Swapping residues in a nanobody against a TusA family sulfurtransferase

The target is a sulfurtransferase TusA family protein from Thiobacillus sp.

Target sequence: MPFRPAIFLPPILRTKKALTGLAKGDTLAVVSTDPGSLKDMQAFCKQTGNELVASSANQGEFEFLIRKN

Starting nanobody, numbered sequentially along the chain: QVQLQESGGGLVQAGGSLRLSCAASRSLPNLDSMNWYRQPPGMQRELVATIKSDGSTTYADSVKGRFTISRDRARNTVYLQMNSLKPEDTGVYYCNARRPLEDGYVFKVYWGQGTQVTVSS

Folding the sequences together gives this model.
Amino acid sequence: MPFRPAIFLPPILRTKKALTGLAKGDTLAVVSTDPGSLKDMQAFCKQTGNELVASSANQGEFEFLIRKN
Amino acid sequence: QVQLQESGGGLVQAGGSLRLSCAASRSLPNLDSMNWYRQPPGMQRELVATIKSDGSTTYADSVKGRFTISRDRARNTVYLQMNSLKPEDTGVYYCNARRPLEDGYVFKVYWGQGTQVTVSS
């Protein structure tokens, strides 16, 4: 099984990179296994002006739904 | 370009049932999942039900046993059967589809316009 590149693209950087490829109004879903991701994602969206539309947790996975503004 | 269109919402008495539909304008390759969300008045959108590409389903605790998500692959349509409806189920119901991007942890999401569900006591 190939090694995941998490050490080079943390969830916030992965999110930032993916958002650059989207148009205004598009939505991104991000999955993370890091419990600290909720606070990080909330801060990221506030600082960048993007909208955290929803978040959820299920069995150790955290999911964030972000709209590019 | 894919478009999703919800239908089937309306006004219903508590204890009643509704069936929502979400039709895709064309087949979507490489989907991770299709999902139903709802947005109660003045609140954040919340996940209600998911159907994965392998057919497996999951539900929010608040709807387990009352709601059922299903898919007709031939018609590119996802359904939400909502039974034993309660006033707290009131909100705009949105369908979405998730297509994975390069790293498998990030997905582009396609949304429908939403359909209003109002449950009166």

All structures and outcomes here come from computed predictions of the interface, not from measurements.

Problem: Binder K108, in the CDR3 loop, forms a salt bridge with target D26. What follows from swapping K to A at position 108?

Solution: Predicted affinity decreases, so the starting design remains the current lead. Alanine only grazes target T27, and the lost charge pair is the likely cost.

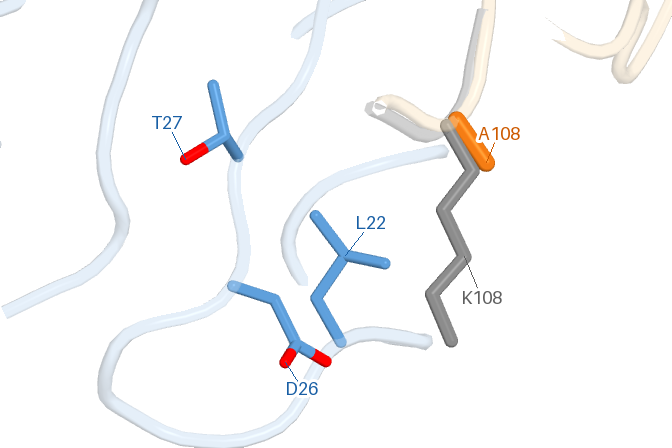
K to A at position 108 near target L22, D26 and T27, with the old side chain gray, the new one orange and target residues blue. Dashes in these pictures mark polar contacts in a single prediction; the text counts only contacts that most of the models share.

Problem: In CDR3, F107 makes a backbone hydrogen bond with target A29 and rests against A29 and V31. How does F to I at position 107 fare?

Solution: It ranks worse. Isoleucine keeps its A29 contacts but misses V31, probably for lack of reach. The binder also shifts, and its framework residues Y37 and W111 leave target L65.

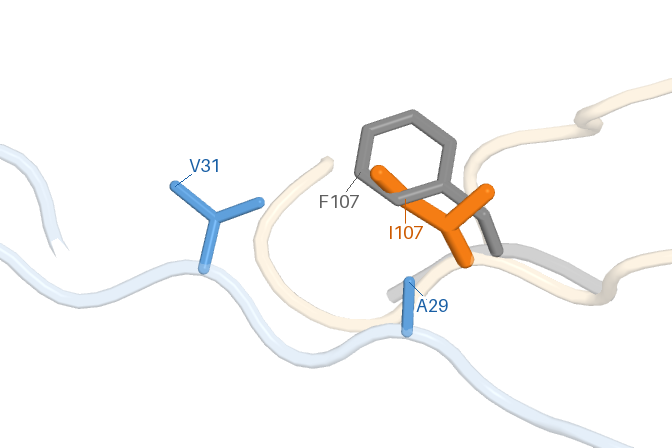
F to I at position 107, with target A29 and V31.

Problem: Y105 in CDR3 lies against target R14 and bonds backbone to backbone with target V31. What does Y to F at position 105 do?

Solution: The design ranks about the same and is not adopted. Phenylalanine keeps both interactions, suggesting that the tyrosine hydroxyl contributes little.

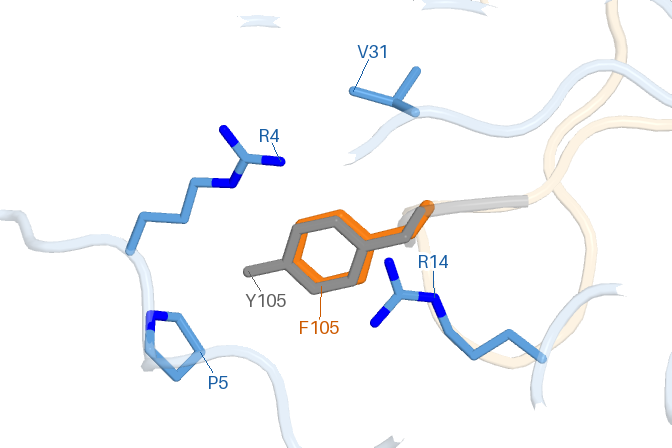
Y to F at position 105, with target R4, P5, R14 and V31.

Problem: CDR3 residue V109 sits against the target strand at T27, L28 and A29, with a backbone hydrogen bond to T27. What happens with V to H at position 109?

Solution: This design scores far below the current lead. The prediction cannot place the binder reliably, so there are no new contacts to interpret. A larger, polar ring may fit poorly against the strand.

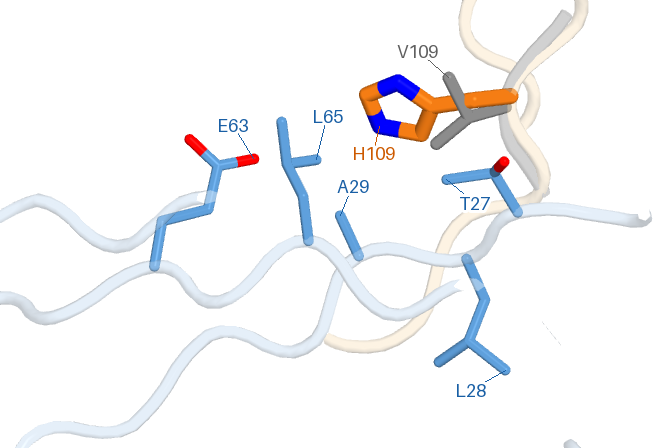
V to H at position 109, with target T27, L28, A29, E63 and L65.

Problem: V106 in CDR3 touches R14 on the target's helix and L28 on its strand. What comes of V to F at position 106?

Solution: The design is expected to be a stronger binder and becomes the current lead. The ring keeps those contacts and adds target T15, A18 and V30. Filling this largely nonpolar space between helix and strand apparently outweighs binder Y105 leaving target R14 and binder V109 leaving target L28.

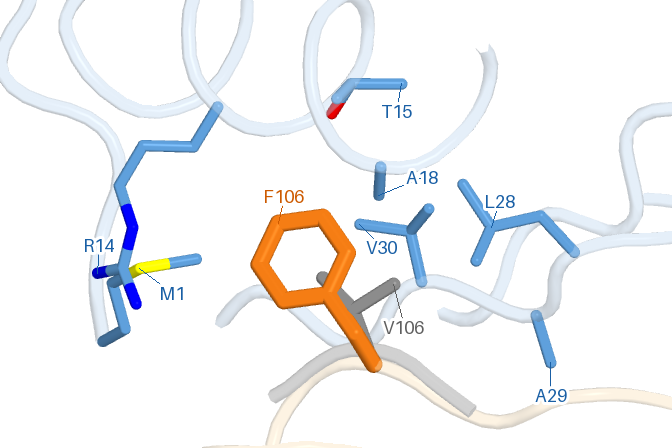
V to F at position 106, with target R14, T15, A18, L28 and V30.

Problem: With F106 in place, binder Y105 leans on target V31 and keeps its backbone bond there. How does Y to G at position 105 compare?

Solution: Predicted affinity increases, and this is now the current lead. The backbone bond survives without the ring. Binder G104 gains a backbone hydrogen bond to target R14, and binder Y37 gains a hydrogen bond to target E63, although binder W111 loses its nonpolar contact with target T27. Glycine's flexibility may let the loop settle more comfortably.

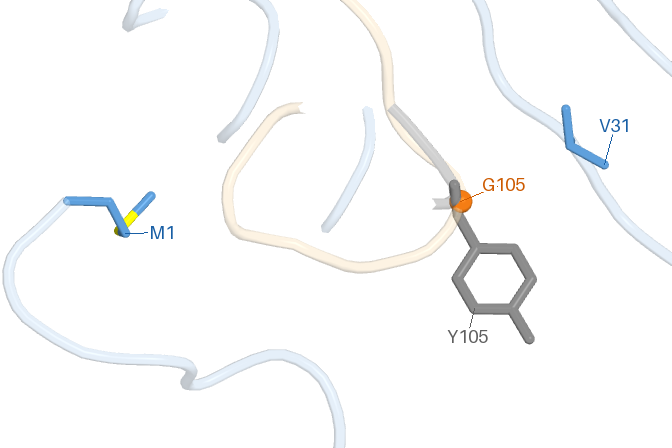
Y to G at position 105, with target M1 and V31.

Problem: Binder V109 now rests on target T27 and A29, still bonded to the T27 backbone. What is the effect of V to Q at position 109?

Solution: The result ranks far worse. Glutamine keeps the backbone bond and A29 contact, and even adds a hydrogen bond to T27. However, binder Y37 leaves target A54, and binder Q44 trades its bond to target L52 for one to S55. The longer polar side chain seems to disturb how the framework sits.

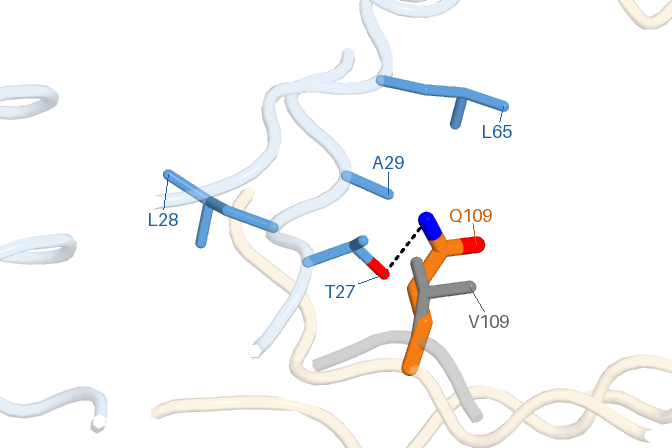
V to Q at position 109, with target T27, L28, A29 and L65.

Problem: Binder G105 meets the target only through its backbone bond with V31. Where does G to R at position 105 rank?

Solution: It scores below the current lead. Arginine preserves that bond but adds no contact, while binder G104 loses target R14 and binder Y37 loses target A54. As with tyrosine, a side chain here may restrict the loop's shape.

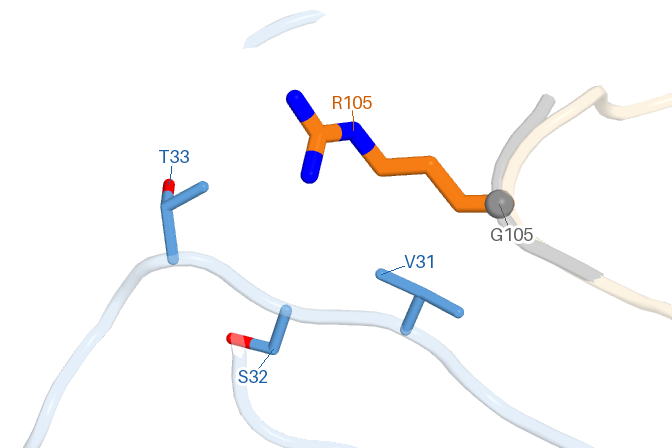
G to R at position 105, with target V31, S32 and T33.

Problem: Binder K108 lies along target L22 while pairing with target D26. What does K to H at position 108 bring?

Solution: A weaker binder is expected. Histidine merely brushes target L22, D26 and T27. Shorter and mostly uncharged at neutral pH, it fails, like alanine, to replace the salt bridge, which probably explains both results.

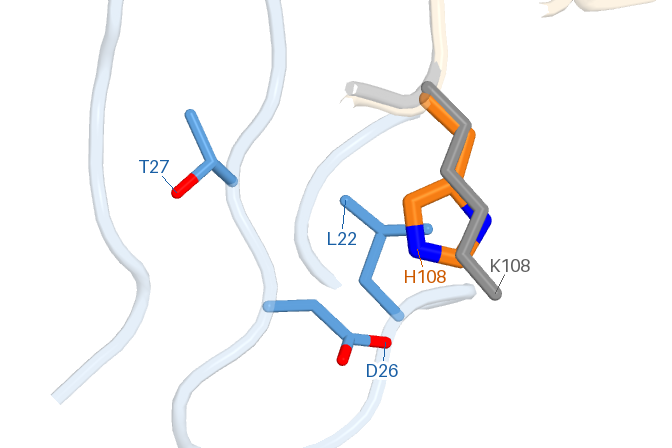
K to H at position 108, with target L22, D26 and T27.

Problem: Binder F106 nestles among target R14, T15, A18, L28 and V30. How does the design respond to F to W at position 106?

Solution: Predicted affinity decreases sharply. Tryptophan reaches target P11 and hydrogen bonds to T15, but loses A18. Binder Y37 also leaves target A54, and binder Q44 leaves target L52 and V53. The larger ring may be too bulky to fit without displacing the framework.

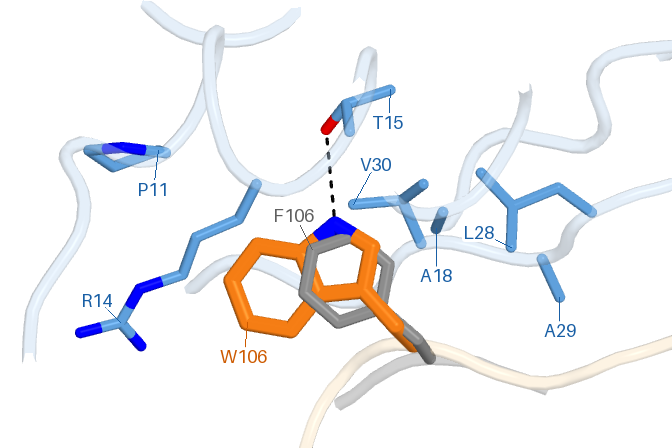
F to W at position 106, with target P11, R14, T15, A18, L28 and V30.

Problem: E102 in CDR3 has no lasting contact with the target. What results from E to V at position 102?

Solution: Predicted affinity is essentially unchanged, and the current lead stays. Valine makes no consistent contact either, so this side chain appears to matter little to the interface.

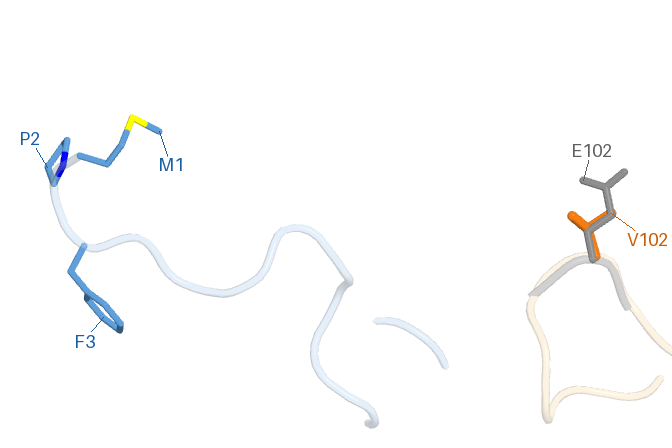
E to V at position 102, with target M1, P2 and F3.

Problem: Binder F107 still covers target A29 and V31, with its backbone bonded to A29. What about F to K at position 107?

Solution: The swap ranks worse. Only the backbone bond remains, and binder Y37 loses its hydrogen bond to target E63. A flexible, charged side chain is probably a poor cover for this nonpolar patch.

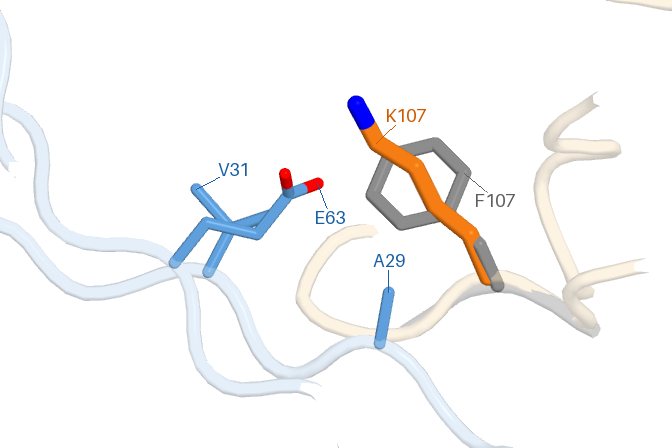
F to K at position 107, with target A29, V31 and E63.

Problem: The next trial starts from the same F107 ring over target A29 and V31. How does F to W at position 107 turn out?

Solution: Predicted affinity decreases. Tryptophan retains the backbone bond and both nonpolar contacts, and binder W111 settles back against target T27, but the bond from binder Y37 to target E63 disappears. Local contacts do not explain the drop, though the extra bulk may disturb neighbouring residues.

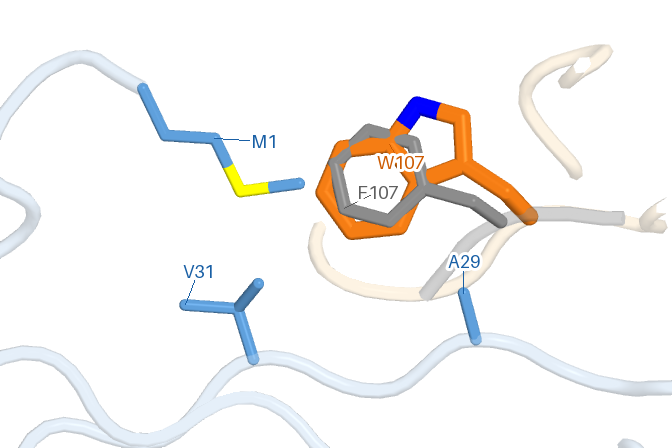
F to W at position 107, with target M1, A29 and V31.

Problem: F to Y at position 107 adds a hydroxyl to the ring lying on target A29 and V31. How does it score?

Solution: It scores about level with the current lead, which keeps F107. Tyrosine reproduces phenylalanine's contacts, so a ring of this size appears to suit the site with or without the hydroxyl.

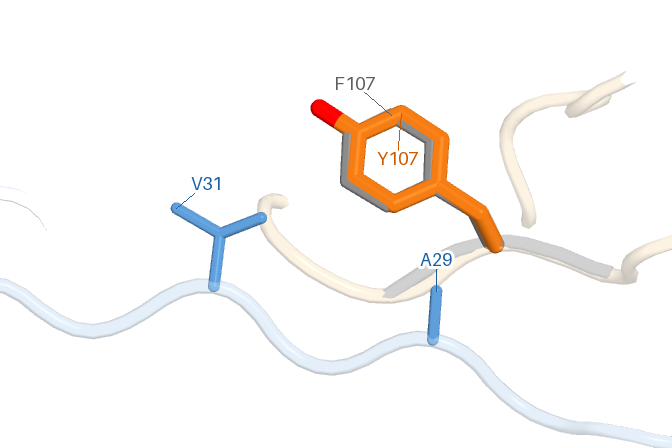
F to Y at position 107, with target A29 and V31.

Problem: F to M at position 107 replaces the ring on target A29 and V31 with a flexible nonpolar chain. What is the outcome?

Solution: The design is expected to be a weaker binder. Methionine holds the backbone bond to A29, but its side chain engages neither residue. Together with the isoleucine trial, this suggests that a flat ring matters beyond simply being hydrophobic.

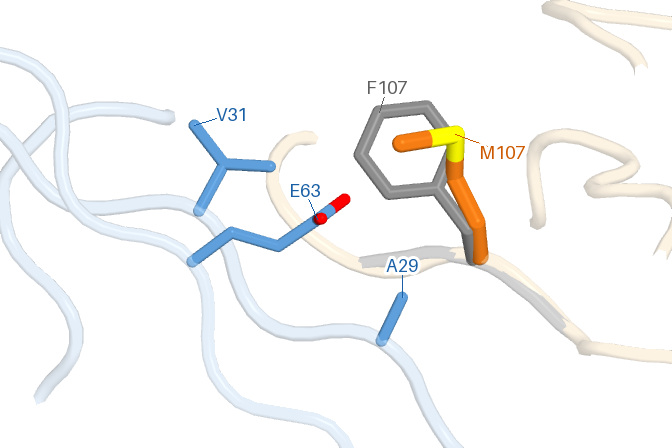
F to M at position 107, with target A29, V31 and E63.

Problem: R98 in CDR3 forms a salt bridge with target E63 and touches target A29. What changes with R to K at position 98?

Solution: This design scores above the current lead and takes its place. Lysine keeps the salt bridge and gives up the A29 contact. The contacts alone do not account for the gain, but the slimmer charged tip may fit more easily beside E63.

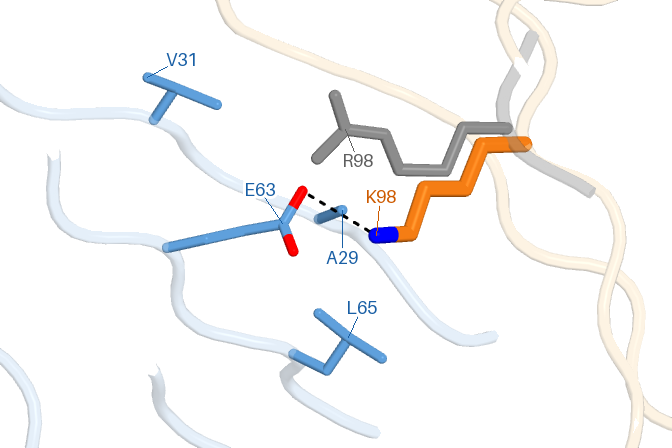
R to K at position 98, with target A29, V31, E63 and L65.

Problem: Binder F106 continues to span target R14, T15, A18, L28 and V30. How does F to I at position 106 perform?

Solution: It ranks far worse. Isoleucine touches R14, L28 and V30 but misses T15 and A18 on the helix. The salt bridge to target R14 passes from binder D103 to E102, and binder Y37 leaves target A54. Like the original valine, isoleucine seems too small to fill the space.

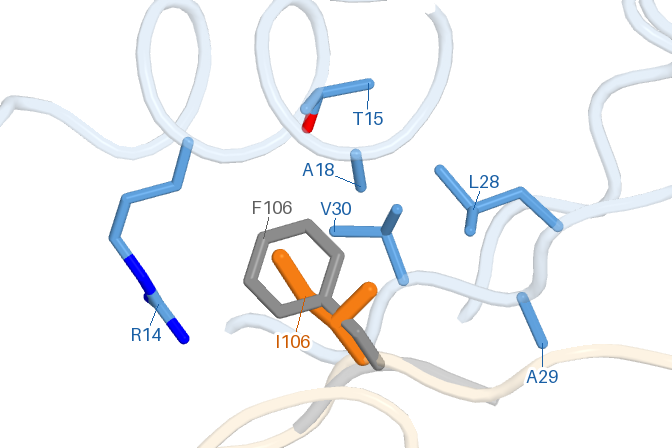
F to I at position 106, with target R14, T15, A18, L28 and V30.

Problem: Binder V109 touches target T27 and A29 and bonds to the T27 backbone. What does V to S at position 109 yield?

Solution: A much weaker binder is expected. Serine keeps its T27 contacts but loses A29, while binder Y37 and Q44 lose target A54 and L52, respectively. Since small and large polar replacements all fare badly, valine's nonpolar, branched shape, well suited to strands, is probably what counts.

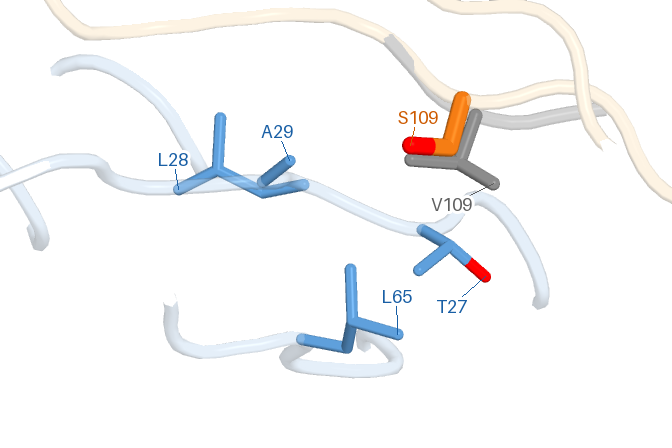
V to S at position 109, with target T27, L28, A29 and L65.

Problem: D103 in CDR3 forms a salt bridge with target R14. What is the result of D to G at position 103?

Solution: Predicted affinity decreases, and the current lead stands. Glycine offers R14 a backbone hydrogen bond, which apparently cannot make up for the charge pair. Binder Y37 also loses contact with target A54.

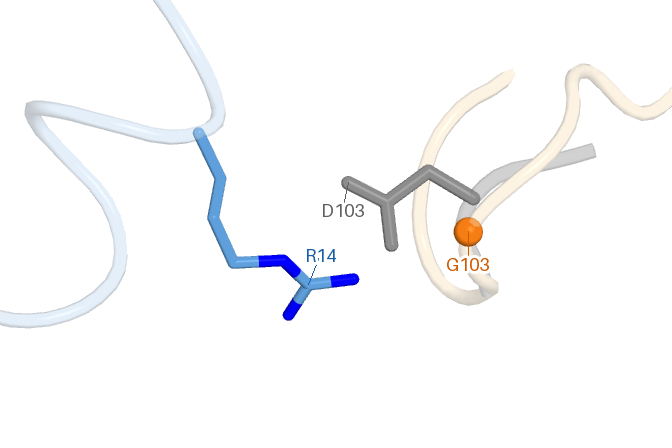
D to G at position 103, with target R14.

The best design overall carries V to F at position 106, Y to G at position 105 and R to K at position 98. It ranks far better than the start, and its interface is predicted with confidence.

Final sequence: QVQLQESGGGLVQAGGSLRLSCAASRSLPNLDSMNWYRQPPGMQRELVATIKSDGSTTYADSVKGRFTISRDRARNTVYLQMNSLKPEDTGVYYCNAKRPLEDGGFFKVYWGQGTQVTVSS

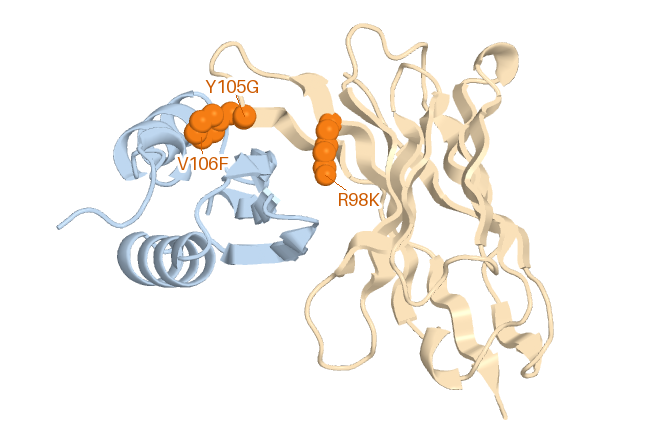
The final complex, with the target pale blue, the binder pale orange and side chains that differ from the start shown as orange spheres.

The predictions favor a CDR3 that runs along the target's strand, with backbone bonds from binder positions 105, 107 and 109 to target V31, A29 and T27. Glycine does best of the residues tried at 105. Position 106 favors phenylalanine between helix and strand, 107 favors phenylalanine or tyrosine over target A29 and V31, and 109 favors valine.

Around this core, the predictions favor complementary charges: binder K98 with target E63, D103 with target R14, and K108 with target D26. Binder position 102 tolerates either residue tried. Framework residues Y37, Q44, R45 and W111, never swapped here, complete the modelled interface around target L52 to A54, E63, L65 and T27.

The swaps to avoid, by these predictions, are tryptophan or nonaromatic residues at 106 and 107, polar residues at 109, bulky side chains at 105, and removal of the charge at 103 or 108. A new local hydrogen bond is not expected to pay off when it comes with lost framework contacts.